Substitutions in a Nanobody Against a Tyr Recombinase Domain-Containing Protein

The target is the Tyr recombinase domain-containing protein from Alphaproteobacteria, and the binder is a nanobody; both chains are numbered sequentially from their first residue.

Target sequence: MREGKAKVLSEQEFTRLLRVISVEQHAERNTAIIMMSFGLGLRVGEISTLIVGDVLNQNNAIRDHFQIRRANSKTNQNREVFLSNPKIQRALRTYLDWRRDHDPVAITQTSPLFRSQKGGAFTPNSLQQMMKRIFRRAGLPESVSSHSGRRSFATKLITGGIDIKSVSVLMGHRNISQTSEYCQSNPDVLRSAVVRAI

Starting nanobody sequence: QVQLAESGGGLVQPGGSLRLSCSASGGIDFLDIVGWYRQAPGKQRELVASITWDEGGDTNYADSVKGRFTISRDNVEKRVYLEMNNLKPEDTAVYYCNALDDEHLYWGQGTQVTVSS

Co-folded model of the target and the binder:
């Protein structure tokens, strides 16, 4: 992947981005994707591989948290994601309700969370390209890319006073001893911290 | 493995000034967020200032240092600086350069700043 240094969005730019998305085709899907990127700091590859069961429990409620299995982990380490931010819960609920009303077949726990216009899951590359198009339509400069969400997530938490170890855990960094740091980084602290990203 | 290196600490009288510098063995300009933390004896490590390494170069400061400390970067020398002015005894601490990129969190070894009469 050959991108320049991704720009961190201002609050005004993020608000404009959401407004542009809201009036275009696939508004519900694209809003949820942007919320996952900026509000949870997920990589484009992580977003593209999510399934409905990752975010929705069997009682049709949005989960408090879930784990993403790291693709290249030799130790079978998982990255924990907290869905505690009400803005993210609303975006996911809105999108999933839209799919229930409009999909040709009922969604299941194993259905791709985000479907492309072609009907299947995004590839990481196709999601990156879709995000770039949305950024351009919102008038954002070429330096804004699929990585801008992760930088905005980290910056927002750090400037909001979140402990740097918690930020690193929420970003899925491996250079922290995950077993020791995870036990020391109380889930309630992580759950609370994520709310401050957007 | 990336190593962060701090310099510029020392002993200074109240009201004095110091300039801390931070560099990275693999190049500081590939890091996403670089900052300074400090830790006084018996206290938790706290954020002092941070700067993003993007075209915006956004800075952030702890309330206790606003107006007295300035974080800056030098794209030619590939360094991050903390200019500390009007130093107070309360600023006495070990100061750590800190950074993160997409995959890792990095810490320096720390440099002592002591403000005493």

The structures and outcomes below were all computed, not measured, and should be read as plausible predictions that no experiment has yet checked.

Round 1. The first substitution was E103F, in CDR3 of the nanobody. In the starting design, Glu103 formed a salt bridge with the target's Arg43, pairing a negative side chain with a positive one. Phenylalanine is larger, aromatic and uncharged. The predicted effect was strongly negative, and the starting sequence remained the parent. The model no longer placed the nanobody on the target with any confidence, so no new contacts can be described. A likely factor is that a bulky aromatic ring fits poorly at this spot, in addition to giving up the charge pairing.

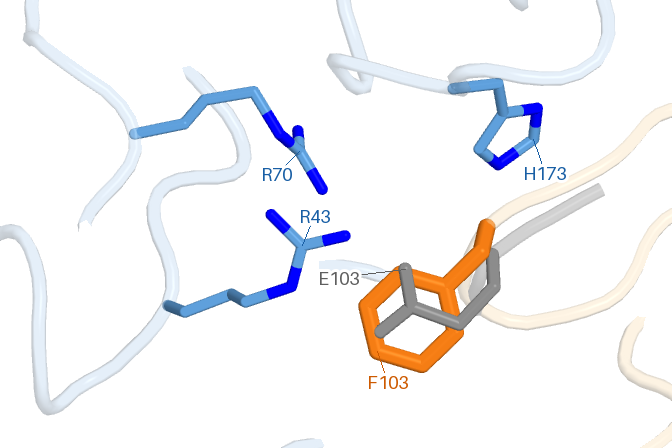
Close-up of E103F laid onto the earlier design's pose, with the old side chain gray, the new one orange, and target residues Arg43, Arg70 and His173 blue. These views use one predicted model apiece and draw its polar contacts as dashes; some don't hold up in repeat predictions, and the text doesn't count them.

Round 2. H104G altered the neighbouring CDR3 position. His104 of the binder made only slight contact with the target's His173 and Asn175. Glycine removes the side chain altogether. This substitution was predicted to boost binding by a large margin, and H104G became part of the new parent sequence. Gly104 now made a backbone hydrogen bond to His173. The probable reason is size: without the imidazole ring, the loop's backbone may be freer to approach the target.

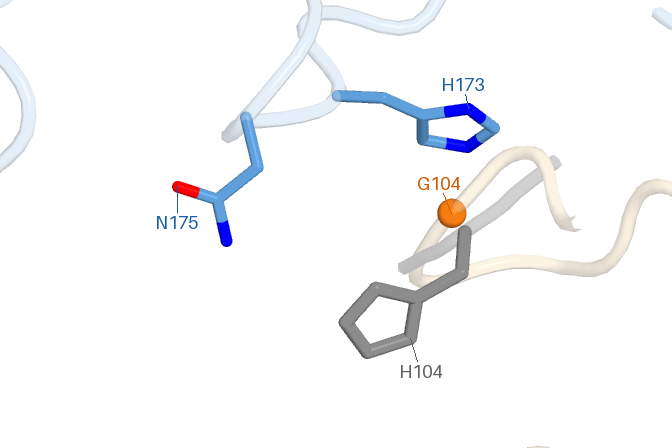
Close-up of H104G, with target residues His173 and Asn175.

Round 3. I33E placed an acid in CDR1. In the parent sequence, Ile33 packed against Ala154, Ile158 and Ile164, a nonpolar patch on the target's helices. Predicted binding was far weaker, and the parent sequence was kept. Confidence in the modelled complex was lost, leaving no reliable contacts for Glu33. The chemistry suggests why: a charged side chain is costly to bury among nonpolar ones, and it cannot replace the packing that isoleucine supplied.

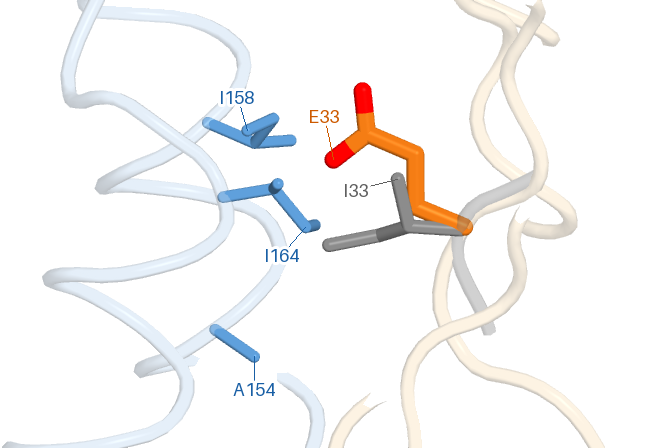
Close-up of I33E laid onto the earlier design's pose, with target residues Ala154, Ile158 and Ile164.

Round 4. N98K changed a residue near the base of CDR3. Asn98 was at the margin of the interface, only just reaching the target's Ile164. Lysine is longer and positively charged. The substitution was predicted to destabilize the complex severely, so Asn98 stayed. Again the model gave no trustworthy placement. A long, charged side chain beside nonpolar Ile164 may be poorly accommodated, though the parent's slight contact there does not by itself account for so large a drop.

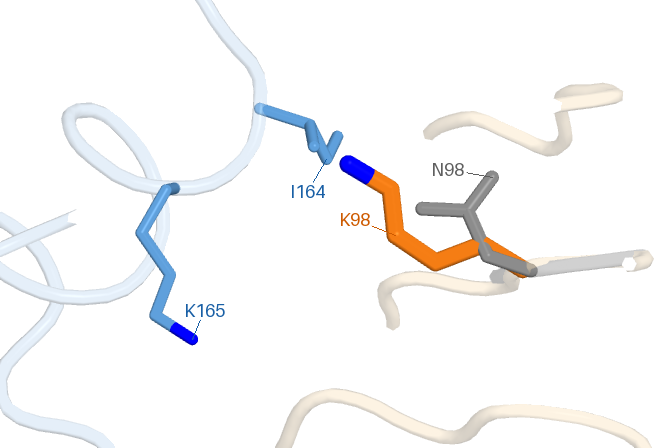
Close-up of N98K laid onto the earlier design's pose, with target residues Ile164 and Lys165.

Round 5. W53E was made in CDR2, where Trp53 lightly touched the target's Arg151. Glutamate exchanges a broad aromatic side chain for a smaller, negative one. The modelled interaction got weaker, and the parent sequence was unchanged. Glu53 did form a salt bridge with Arg151, but the binder's Asp58 lost its packing on Thr159. The added charge pair evidently did not make up for what was lost, and the contacts only partly explain the result.

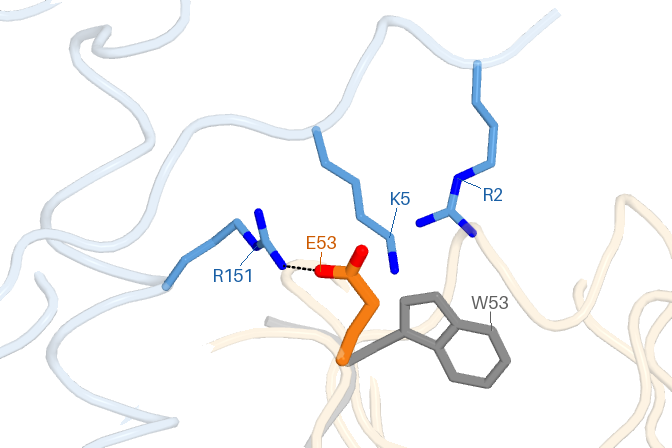
Close-up of W53E, with target residues Arg2, Lys5 and Arg151.

Round 6. F30Q replaced an aromatic residue in CDR1 with a polar one. Phe30 held the target's Lys5 through a backbone hydrogen bond, while its ring had no notable packing. Predicted binding was stronger, and F30Q joined H104G in the parent sequence. The contacts do not explain this gain, because Gln30 lost the hydrogen bond and only grazed Lys5. One possibility is that a polar side chain is more comfortable than an unpacked aromatic ring at this position.

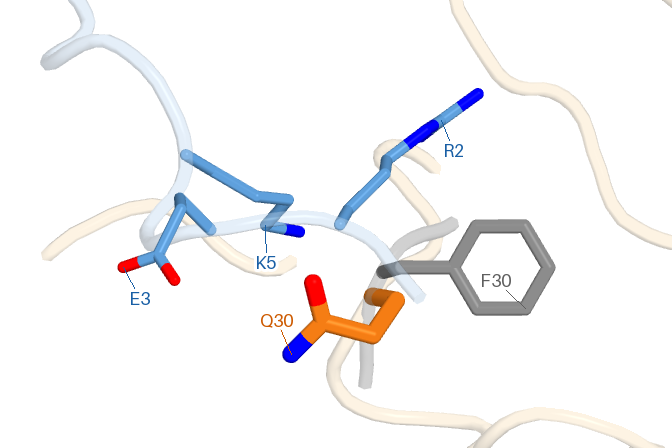
Close-up of F30Q, with target residues Arg2, Glu3 and Lys5.

Round 7. L31E came next, one position along in CDR1. Leu31 also made a backbone hydrogen bond to the target's Lys5. The new side chain was acidic and so opposite in charge to that lysine. Even so, the predicted effect was strongly negative, and Leu31 was retained. No confident arrangement of the complex emerged. Simple attraction to Lys5 would have suggested otherwise; a possible reason is that Glu31 crowds more negative charge between the binder's own Asp29 and Asp32.

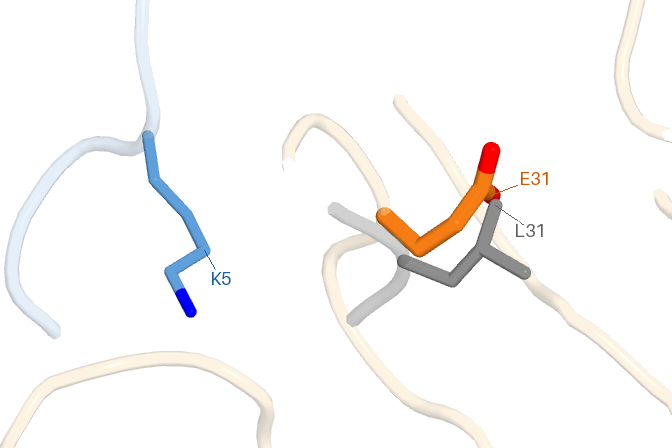
Close-up of L31E, with target residue Lys5.

Round 8. D102H addressed a CDR3 residue with several roles. Asp102 packed on the target's Arg150, formed a salt bridge with it, and made backbone hydrogen bonds to Arg150 and His173. The model predicted essentially no change in binding, and the parent sequence kept Asp102. His102 preserved both backbone hydrogen bonds and lost the salt bridge, but it gained packing on Arg151 and a hydrogen bond to it. These new contacts probably offset the missing charge pair.

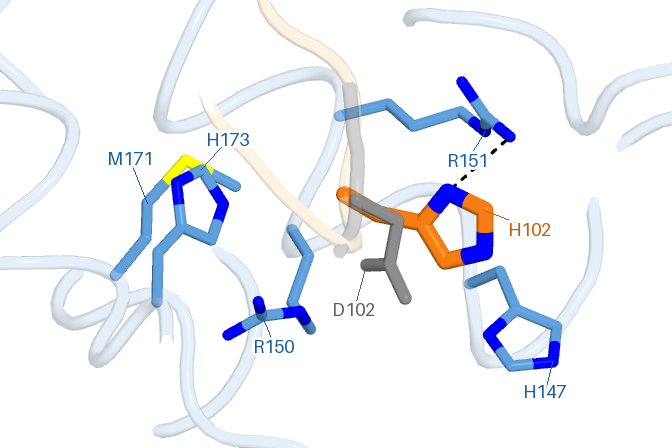
Close-up of D102H, with target residues His147, Arg150, Arg151, Met171 and His173.

Round 9. D102K tested the same position with a positive charge. The parent's Asp102 still had its salt bridge, its packing on Arg150 and its two backbone hydrogen bonds. This substitution was predicted to diminish binding greatly, and it was not carried forward. Lys102 packed on His147 and kept the backbone hydrogen bond to Arg150, but lost the one to His173. Elsewhere, the binder's Asp54 lost its packing on Val8, Glu55 its salt bridge with Lys7, and Leu100 its packing on Val167. Repulsion between Lys102 and the target's arginines is a likely cause.

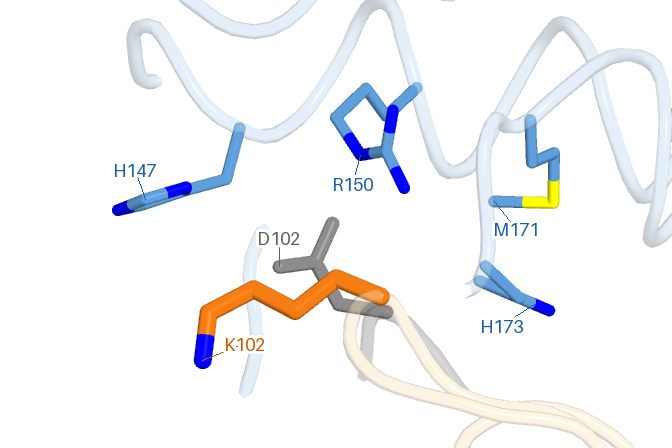
Close-up of D102K, with target residues His147, Arg150, Met171 and His173.

Round 10. L100M exchanged one nonpolar CDR3 side chain for another. Leu100 packed on the target's Ile164, Val167, Ser168, Met171 and His173. Predicted binding was weaker, so leucine remained in the parent sequence. Met100 kept four of those partners but no longer packed on Met171, and the binder's Ile33 lost its packing on Ile164. Methionine is nonpolar too, so the difference probably lies in shape: the longer, more flexible chain seems to fill this site less well.

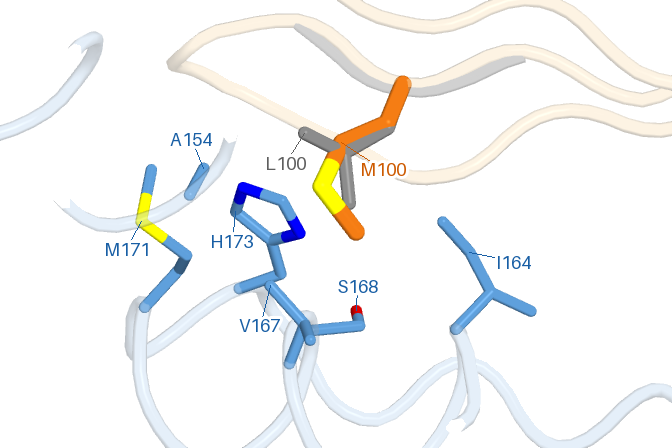
Close-up of L100M, with target residues Ala154, Ile164, Val167, Ser168, Met171 and His173.

Round 11. D32G removed a charged side chain from CDR1. Asp32 packed on the target's Arg151 and formed a salt bridge with it. The substitution was predicted to destabilize the complex, and the parent sequence stood. Gly32 hardly met Arg151. The backbone hydrogen bonds from Asp29 and Leu31 to Lys5 disappeared, as did the packing of Ile33 on Ile164, while Leu100 gained packing on Ile158 and Trp107 on Ile164. Loss of the charge pairing with Arg151 is the simplest explanation.

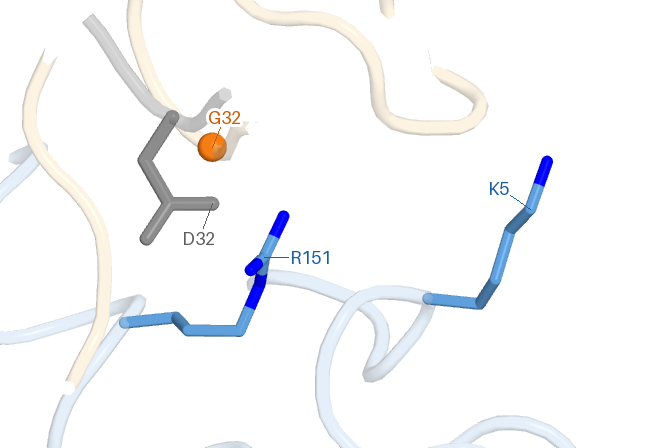
Close-up of D32G, with target residues Lys5 and Arg151.

Round 12. W53M returned to CDR2. In the current parent sequence, Trp53 made slight contact with the target's Lys5 and Arg151. Methionine is smaller and flexible but still nonpolar. The model predicted stronger binding, and the parent sequence now carried H104G/F30Q/W53M. Met53 made a backbone hydrogen bond to Lys5, although the binder's Glu55 lost its salt bridge with Lys7. A slimmer side chain may let the loop's backbone come closer to Lys5.

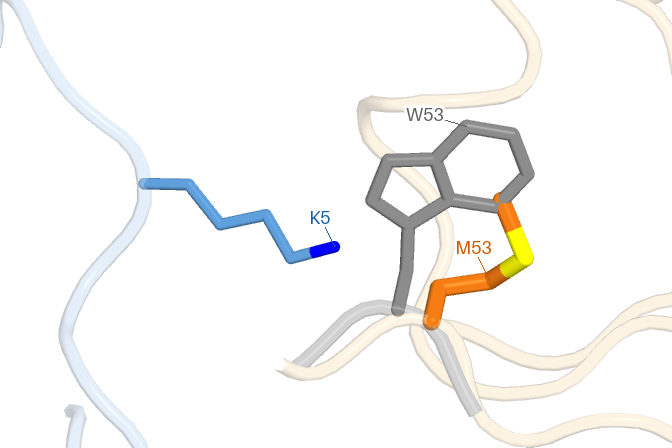
Close-up of W53M, with target residue Lys5.

Round 13. D101N neutralized an acidic residue in CDR3 with little change in size. Asp101 reached the target's His173 through a backbone hydrogen bond. Predicted binding was about the same, and Asp101 was kept. Asn101 made the same backbone hydrogen bond. Because that contact does not come from the side chain, losing the negative charge probably mattered little.

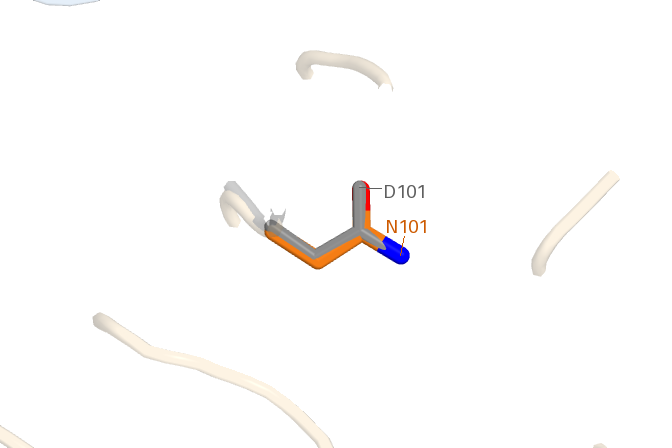
Close-up of D101N, in which no target residue is close enough to be drawn.

Round 14. E103V revisited the position changed in round 1. In this parent sequence, Glu103 no longer had its salt bridge with Arg43 and only brushed the target's His173. Valine is uncharged and much smaller than phenylalanine. The predicted effect was neutral, and the parent sequence was left as it was. Val103 had the same slight contact with His173, and Glu55 regained its salt bridge with Lys7. With so little contact from either side chain, a small effect is unsurprising.

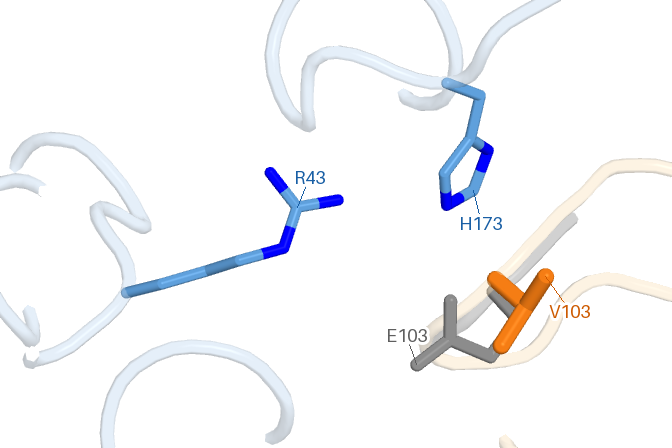
Close-up of E103V, with target residues Arg43 and His173.

Round 15. G104N put a polar side chain back at position 104. Gly104 made a backbone hydrogen bond to the target's His173. The modelled interaction became weaker, and glycine stayed. Asn104 gained a hydrogen bond to Asn175 but lost the one to His173. Tyr37 gained a hydrogen bond to the backbone of Ile164, and Glu103 a salt bridge with Arg43, yet these did not compensate. As with His104, a side chain here seems to come at the expense of the backbone contact.

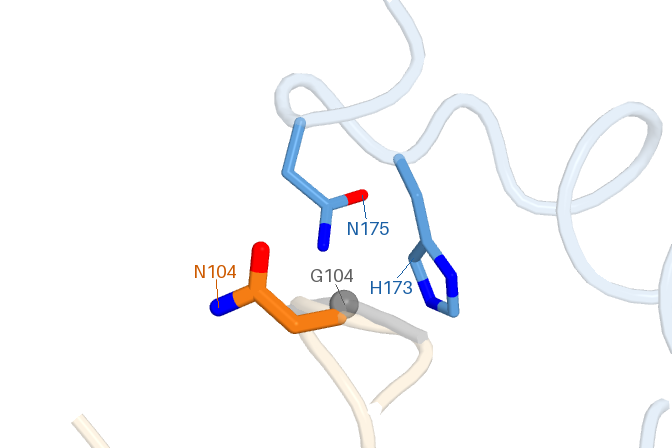
Close-up of G104N, with target residues His173 and Asn175.

The best design overall carried H104G/F30Q/W53M, and its predicted binding was far stronger than that of the starting nanobody.

Final nanobody sequence: QVQLAESGGGLVQPGGSLRLSCSASGGIDQLDIVGWYRQAPGKQRELVASITMDEGGDTNYADSVKGRFTISRDNVEKRVYLEMNNLKPEDTAVYYCNALDDEGLYWGQGTQVTVSS

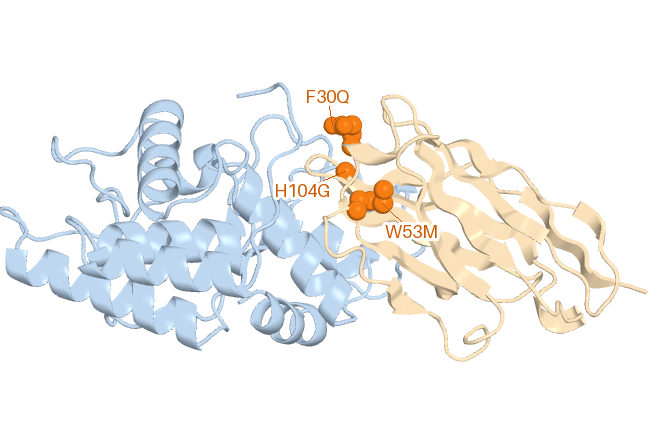
The whole final complex, with the target pale blue, the binder pale orange, and the side chains that differ from the start shown as orange spheres.

What this target wants from a binder, according to the predictions, is a nonpolar centre flanked by well-placed acids. Ile33 and Leu100 of the nanobody cover the helical patch around Ala154, Ile158, Ile164, Val167 and Met171. The model favors keeping both: an acid at 33 was very damaging, and even methionine at 100 was a step down.

Around that centre, the target is rich in positive charge. Asp32 suits Arg151, and Asp102 suits Arg150. Histidine was tolerated at 102, but lysine was not. Acids do not help everywhere, however: glutamate at 31 or 53 weakened predicted binding, even though it formed a salt bridge at 53.

Near His173, the predictions favor glycine at 104, since both histidine and asparagine did worse. Position 101 accepted the loss of its charge. Position 103 tolerated valine but not phenylalanine, although the two were tested in different parent sequences. At the edges, glutamine was preferred to phenylalanine at 30, for reasons the contacts leave open, and methionine to tryptophan at 53. Lysine at 98 is best avoided. Tyr37, Thr52 and Leu105 also touch the target but were never varied, so their importance remains untested.